# Redesigning a nanobody against a MaoC-like protein

The target was a MaoC-like domain-containing protein from Pseudomonadota bacteria. The site lay mostly on its beta strands, with a short stretch of helix and several loops also taking part.

Target sequence: MPCIQNLTFDEIELGQSAALTRTLSRADIDMFAAMSGDVNPAHMDEEFASSDIFHKFIAHGMWGGALISAVLGTELPGPGTIYLGQSLRFLRPIFLGDTVTVRVTVRGKNGNRHRVELDCELKNQDGNVVIEGTAEVVAPTEKICVERPTLPTVEVRRAETEVKPNSPDDQLPEAWQREGA

Starting nanobody: QVQLQESGGGLVQAGGSLTLSCAVSGLTFSIDLMGWFRQAPGKEREFVAAILWGSGSTYYTDSVKGRFTISRDNAKNTVFLQMNSLKPEDTAVYYCAAEVVLEGTRSSGGHEYNYWGQGTQVTVSS

A model of the two together, with the target as the first chain:
């Protein structure tokens, strides 16, 4: 039975690393916009996004930052971690359909306040670094092992439709129906 | 199937130098991290050095900083460990390791490398 197990400050060693891989979906873009309020047309408006700057929908930069947070909070150090600070440099856009690997790696430890400095990077499927940065956390001092929570299901996606169909509840685009398959 | 093969081990005088190499075959082209570990007789395997395959960032355990250098040749899928100023306490079997994170999966901290070589002996005489 899998659990989320943390690493305490004393267990953490230089060069330890944790990662996860995620493919940017349209649902991810819509969810991030909904929760953050960031409706920048580069992420939301097909006509604007395809015009000339990037030619495709792109992730919010902080969607990548959220993936770093997920690794820190669930994997290294994991549960009990207190997030103190984060620097980020956005090197390349993340386009819809890109697969990124986010990785955090222990750069340094300071026993005074149980502080750990981690290098952070996101790398796309082509091997290019798209985001780099550093994180500073307070590592937990007690061992924690709890049953891994299930991610909630995601349902709502609102795309702006040019067509004014009949009832909005009788037609759902095929792409959105296959999000989980 | 991915295979790691170390080479370059041997007997060397204290103060001397040695270069280990590790060639990766059967590759899926998604190596994320490579590292070197060592195990002395009667002791647990310990971390020595790691290199991120994309950025080239390097990490070292404190006892080897300033003496050992990890590097890579992306074209040949080969990682190297240059060991200088060797001491008798560096005597160990040295292992190469690689980590690959597949889509939809994750890697937890704790030096969880997917693939390991068979090891190469380094003996430092006093």
């Amino acid at each position: 039975m899998p659990c989320i197990q943390n690493l305490t400050f004393d267990e953490i060693e230089l060069g330890q690393s944790a990662a996860l891989t995620r493919t940017l979906s349209r649902a991810d873009i819509d969810m991030f916009a909904a929760m953050s309020g960031d409706v920048n047309p580069a992420h939301m408006d097909e006509e604007f996004a395809s015009s000339d700057i990037f030619h495709k929908f792109i992730a919010h930069g902080m969607w990548g930052g959220a993936l770093i947070s997920a690794v820190l909070g669930t994997e290294l150090p994991g549960p009990g971690t207190i997030y103190l600070g984060q620097s980020l440099r956005f090197l390349r856009p993340i386009f819809l359909g890109d697969t990124v690997t986010v990785r955090v790696t222990v750069r340094g430890k300071n026993g005074n306040r149980h502080r750990v400095e981690l290098d952070c990077e996101l790398k796309n499927q082509d091997g290019n670094v798209v985001i780099e940065g550093t994180a500073e956390v307070v590592a937990p001092t007690e061992k924690i092992c709890v049953e891994r929570p299930t991610l909630p299901t995601v349902e709502v996606r609102r795309a702006e439709t040019e067509v004014k169909p009949n009832s909005p509840d009788d037609q759902l685009p095929e792409a959105w129906q296959r999000e989980g398959a | 199937q991915v295979q790691l093969q170390e080479s370059g081990g041997g007997l060397v005088q204290a103060g001397g130098s040695l270069t280990l190499s590790c060639a990766v075959s059967g590759l899926t082209f998604s190596i994320d991290l490579m590292g070197w570990f060592r195990q002395a007789p009667g002791k647990e395997r310990e971390f020595v050095a790691a290199i991120l395959w994309g950025s080239g960032s390097t990490y070292y355990t404190d006892s080897v900083k300033g003496r050992f250098t990890i590097s890579r040749d992306n074209a040949k899928n080969t990682v190297f460990l240059q060991m200088n100023s060797l001491k008798p306490e560096d005597t160990a079997v040295y292992y190469c390791a690689a980590e690959v994170v597949l889509e939809g999966t994750r890697s937890s901290g704790g030096h969880e490398y997917n693939y390991w070589g068979q090891g190469t002996q380094v003996t430092v005489s006093s």

Residues are numbered sequentially along each chain, with no antibody numbering scheme. All structures and outcomes here were predicted computationally, and none was tested in the lab.

In the starting model, the binder's CDR1 loop met target R103 and K123, and CDR2 lay near target D119 and E121. CDR3 ran along the target strand containing A19 and T21 and reached the helix at E75. In each trial, a script made one or two replacements in the best design so far, called the incumbent, and the variant was compared with it.

Trial 1. Y59E, in CDR2, was predicted to weaken binding greatly. The tyrosine had rested against target G15, T105, V106, R107 and D119, and hydrogen-bonded to D119. The variant could not be placed reliably, so its contacts were unknown. Glutamate probably suited this spot poorly because it removed a broad ring and brought a negative charge toward an aspartate. The starting design remained the incumbent.

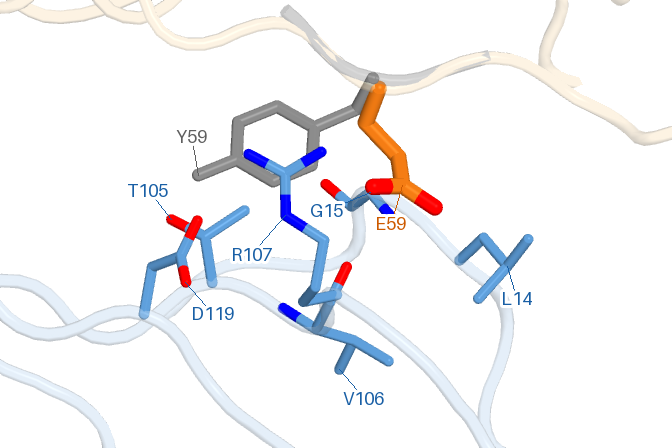
Y59E is laid onto the earlier design's pose, with the old side chain in gray, the new one in orange and target residues including G15, T105, R107 and D119 in blue. Only one of the repeated predictions is pictured each time, with dashes for its possible hydrogen bonds; the text follows the consensus of the predictions, so the two can differ.

Trial 2. With E99L in CDR3, binding was predicted to diminish sharply. The glutamate had formed a salt bridge with target R103, which leucine cannot do, and the model found no convincing arrangement for the variant. The target arginine seemed to need its charged partner, and the binder kept E99.

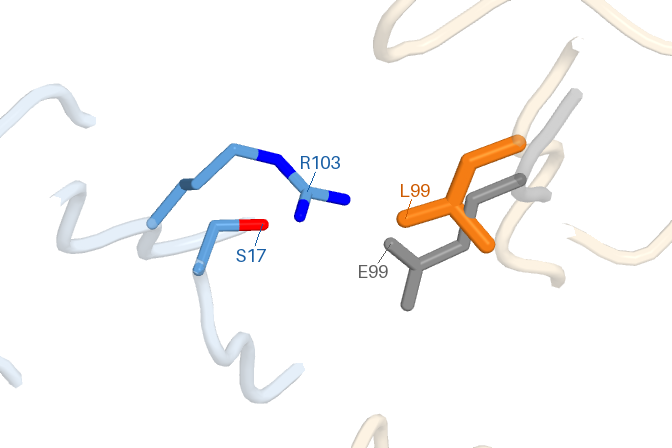
E99L is shown with target S17 and R103.

Trial 3. L33I in CDR1 and S57K in CDR2 were together predicted to strengthen binding. Isoleucine lay against target R103, as leucine had. The serine had only grazed target R107, while the longer lysine also came just within reach of D119 and E132. A positive charge near those acids may have helped, as may the different branching of isoleucine, but neither was tested alone. Both entered the new incumbent.

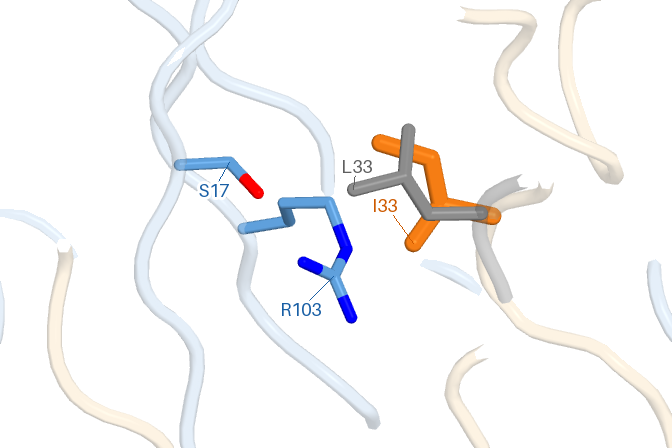
L33I is shown with target S17 and R103.

Trial 4. The CDR3 replacements S108R and H111F were predicted to boost binding. Position 108 exchanged a hydrogen bond to target E75 for glancing contacts with C3, S17, A18 and E75. At position 111, histidine had leaned on target Q16, whereas phenylalanine spread across E13, G15 and Q16. The wider coverage of the ring was a plausible source of the gain, although the arginine could have contributed. Both were carried forward.

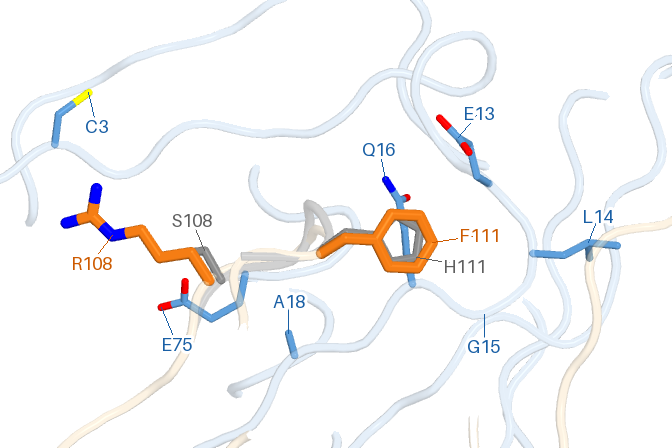
H111F and S108R appear among target residues including C3, E13, G15, Q16 and E75.

Trial 5. Combining S30F in CDR1 with F111Y was predicted to weaken binding. The serine had just reached target K123, and phenylalanine instead settled against the target loop at Q125, D126 and G127. Tyrosine at 111 preserved the ring's packing and added hydrogen bonds to target E13 and the backbone of L14. These richer contacts did not explain the loss, and the incumbent stayed.

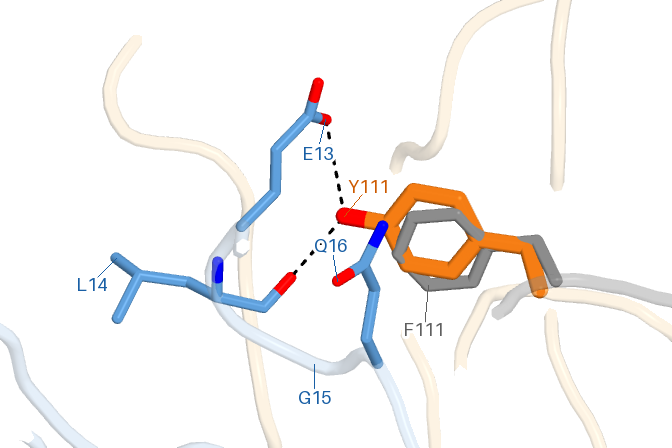
F111Y is shown with target E13, L14, G15 and Q16.

Trial 6. E103G and F111S, both in CDR3, were predicted to diminish binding substantially. Glycine gave up the hydrogen bond from binder E103 to target T23, and serine made no lasting contact where the ring had been. Binder V101 gained packing against target T101, but the backbone hydrogen bond between binder T105 and target T21 disappeared. Trimming both side chains may have loosened the loop's hold on the strand. Neither replacement was kept.

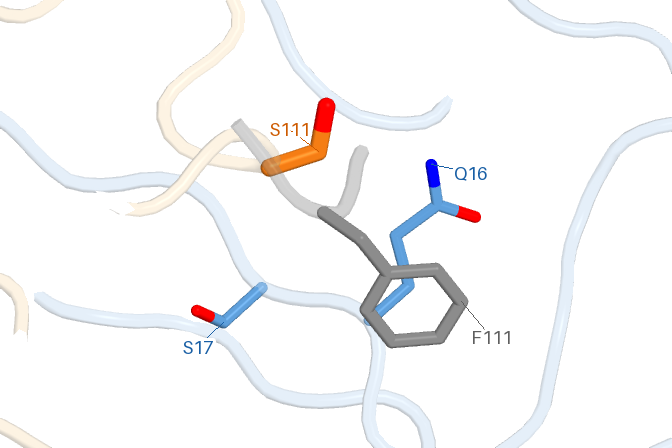
F111S is shown near target Q16 and S17, with the old binder laid onto the new pose.

Trial 7. When D32L in CDR1 was paired with S107T in CDR3, binding was predicted to weaken severely. In the incumbent, the aspartate formed salt bridges with target R103 and K123, and the serine hydrogen-bonded to the backbone of target A19. The variant had no dependable pose to inspect. Losing an acid between two basic residues was a likely cause, though threonine's extra methyl group might also have interfered. The incumbent stood.

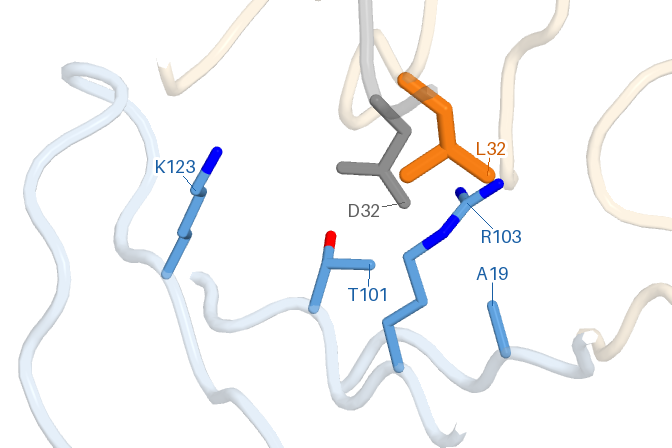
D32L is shown with target A19, T101, R103 and K123.

Trial 8. G54L and Y59F, both in CDR2, were predicted to diminish binding greatly. The glycine had skimmed target E121, K123, G127 and V129, and the tyrosine had supplied its hydrogen bond to target D119. Phenylalanine retains the ring but lacks the hydroxyl, so that bond may have mattered. With two replacements and an uncertain pose, however, the cause remained open. The pair was discarded.

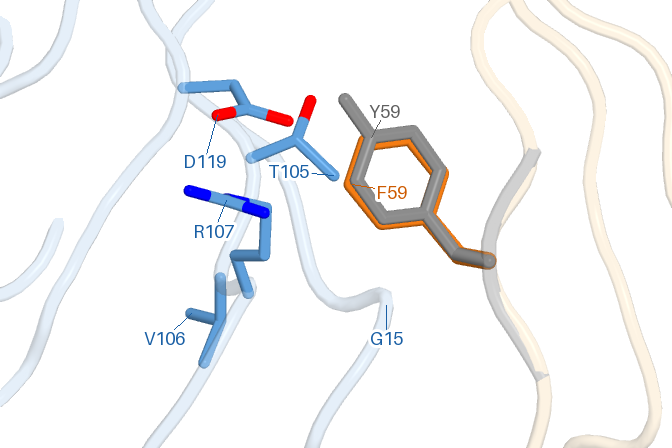
Y59F is laid onto the earlier design's pose beside target G15, T105, V106, R107 and D119.

Trial 9. G54L, this time with G110H in CDR3, was predicted to weaken binding. Leucine pressed against target K123, G127, N128 and V129. Histidine met target L7, but the backbone hydrogen bond from binder G110 to target S17 was gone, and the new packing may not have repaid that loss. The drop was milder than in trial 8, hinting that Y59F had added to the damage there. The incumbent was unchanged.

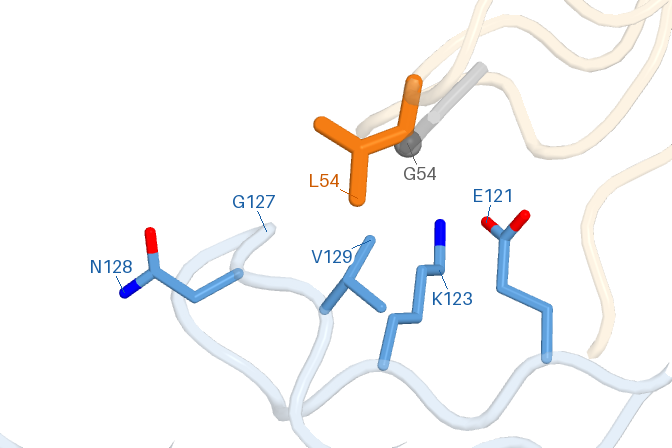
G54L is shown with target E121, K123, G127, N128 and V129.

Trial 10. L52Y, alone in CDR2, was predicted to diminish binding by a wide margin. Leucine had made only faint contact with target R103, T105 and E121. Tyrosine packed against all of them and hydrogen-bonded to T105, so the contacts gave no clear reason for the result. Perhaps the bulky ring disturbed R103 and E121, which had other partners on the binder. Leucine stayed.

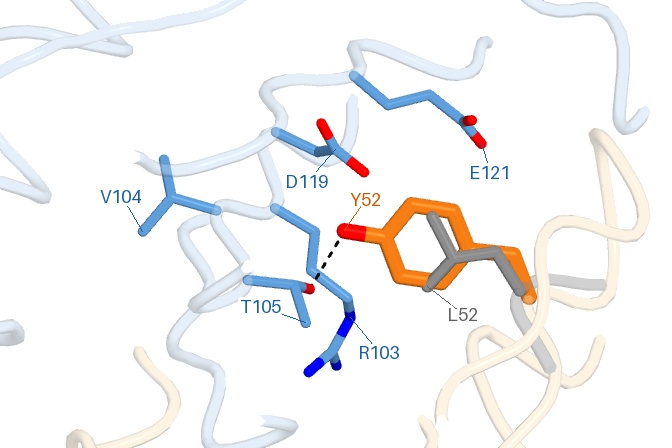
L52Y appears among target residues including R103, T105 and E121.

Trial 11. With E103L and S107Y in CDR3, binding was predicted to weaken. Leucine lay against target T99 but lost the hydrogen bond to T23. Tyrosine maintained the backbone pairing with target A19 but lacked serine's additional bond to that residue, and binder F47 lost its packing against target L14. The missing polar contacts offered a reasonable explanation, and neither replacement was adopted.

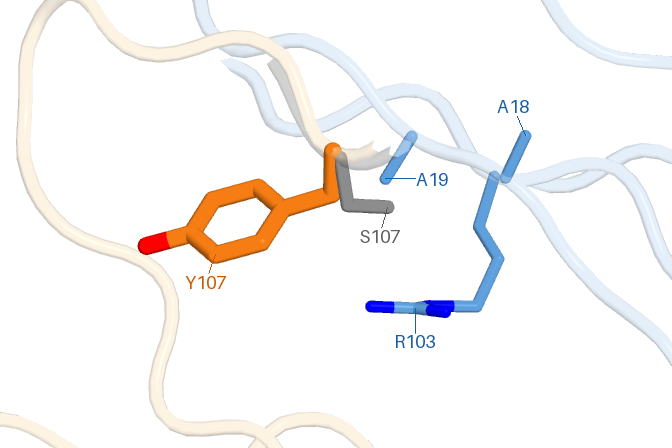
S107Y is shown with target A18, A19 and R103.

Trial 12. S107N together with F111G was predicted to diminish binding sharply. Asparagine, like tyrosine, kept only the backbone pairing with target A19. Glycine formed a backbone hydrogen bond with target S17 but surrendered the ring's packing across E13, G15 and Q16. As in trial 6, binder T105 lost its bond to target T21, suggesting that the ring helped to seat the rest of CDR3. The incumbent held.

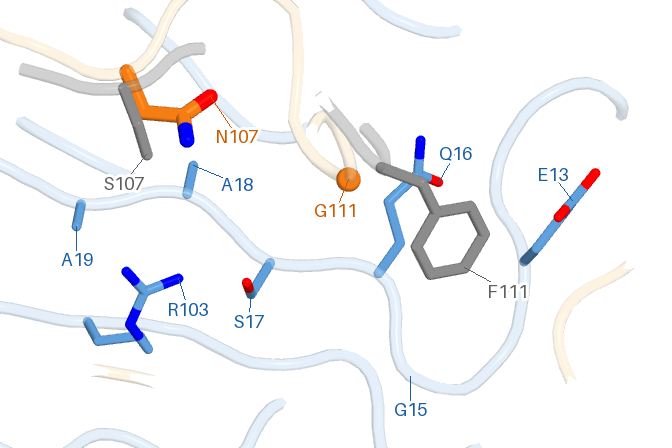
S107N and F111G appear with target residues including E13, G15, Q16, S17 and A19.

Trial 13. L52A in CDR2 and G104T in CDR3 were predicted to weaken binding. Alanine retained only a light touch on target E121, and threonine lost glycine's slight contact with target T21. Binder S30 and V101 gained contacts, while binder R106 lost its hydrogen bond to target T74. The alanine may have left a gap, or the loop may have needed glycine's flexibility. Both replacements were dropped.

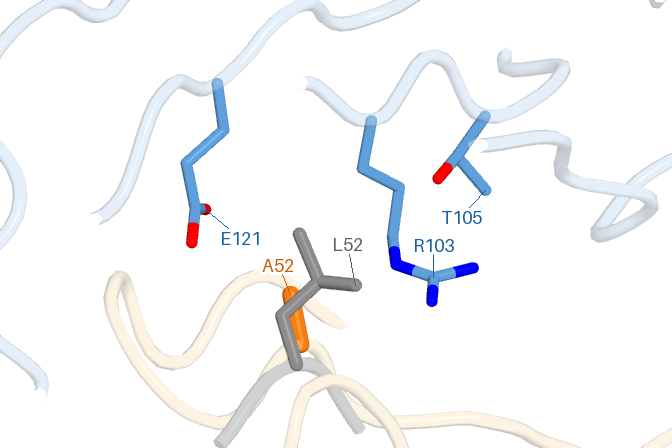
L52A is shown with target R103, T105 and E121.

Trial 14. G54A, alone in CDR2, was predicted to boost binding. Where glycine had merely skimmed the surface, alanine packed against target K123, and binder D32 also gained packing against that lysine. A methyl group probably filled a small space and steadied the lysine beside its salt-bridge partner. Leucine may have been too large here, though it was never tried alone. This variant became the incumbent.

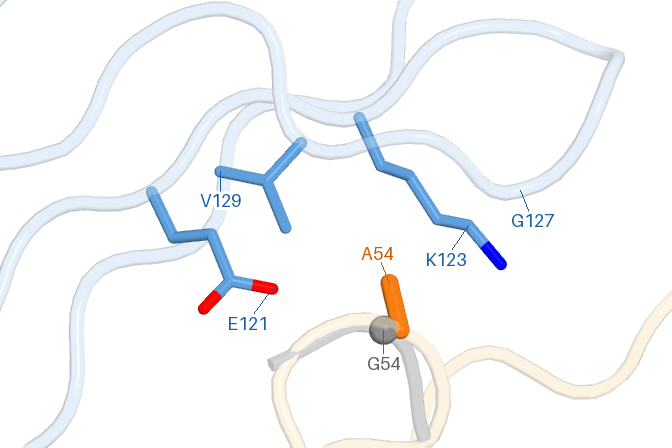
G54A is shown with target E121, K123, G127 and V129.

Trial 15. Pairing I33E in CDR1 with E103Y in CDR3 was predicted to weaken binding greatly. The isoleucine had rested on target R103, while binder E103 had hydrogen-bonded to target T23 and packed against T23 and T99. No trustworthy pose emerged. Although glutamate can pair with arginine, binder D32 and E99 were already nearby, so another acid may have crowded like charges together. The tyrosine could also have been responsible, and the incumbent remained.

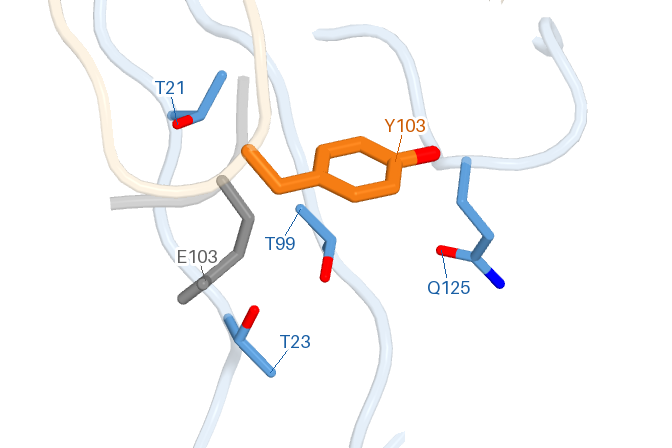
E103Y is shown with target T21, T23, T99 and Q125.

Trial 16. S30T and F111I were predicted to diminish binding substantially. Threonine, like serine, made little contact. Isoleucine reached target Q16 but left E13 and G15 uncovered. Elsewhere, binder R108 gained hydrogen bonds to the target backbone, while binder R106 and S107 lost bonds to target T74 and A19, respectively. The result fitted a preference for a flat ring at 111, without isolating it. Neither replacement was kept.

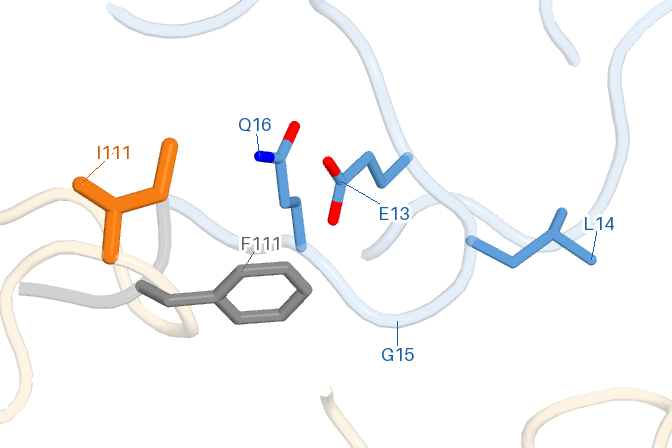
F111I is shown with target E13, L14, G15 and Q16.

The best design was the incumbent from trial 14, carrying L33I, G54A, S57K, S108R and H111F. Together, these were predicted to strengthen binding greatly over the starting nanobody, and the interface was modelled with confidence.

Final nanobody: QVQLQESGGGLVQAGGSLTLSCAVSGLTFSIDIMGWFRQAPGKEREFVAAILWASGKTYYTDSVKGRFTISRDNAKNTVFLQMNSLKPEDTAVYYCAAEVVLEGTRSRGGFEYNYWGQGTQVTVSS

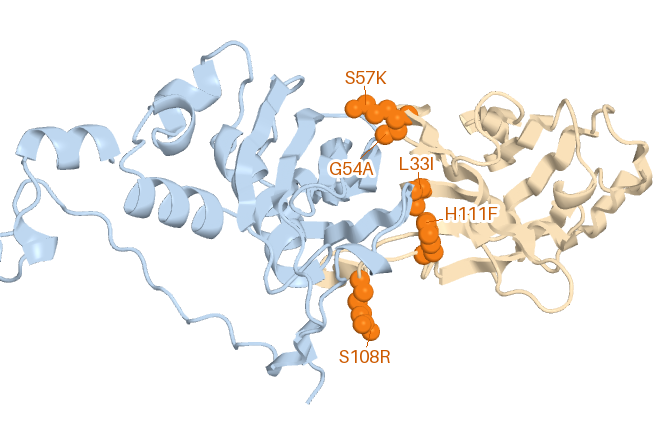
The final complex is shown with the target in pale blue, the binder in pale orange and the side chains that differ from the start as orange spheres.

Against this target, the predictions favored a binder that matched the charges on the strands. Acids at binder positions 32 and 99 paired with target K123 and R103, and in the final model binder K57 paired with target E132. Modest nonpolar side chains suited the spaces around them: isoleucine at 33, leucine at 52 and alanine at 54, the only gain traced to a single replacement. Two aromatic rings supplied broader packing, with tyrosine at 59 also bonding to target D119, and phenylalanine at 111 covering target E13, G15 and Q16.

In CDR3, the predictions favored preserving the backbone pairing with target A19 and T21. The best design kept serine at 107, glycines at 104 and 110, glutamate at 103 for target T23, and arginine at 106 for target T74 and E75, though none of these was tested alone. The models argued against removing the paired acids, replacing Y59, putting a bulky ring at 52 or giving up the ring at 111. Several variants gained contacts yet were predicted to bind less well, so the favored side chains were those that fitted the available space and left the main polar pairings intact.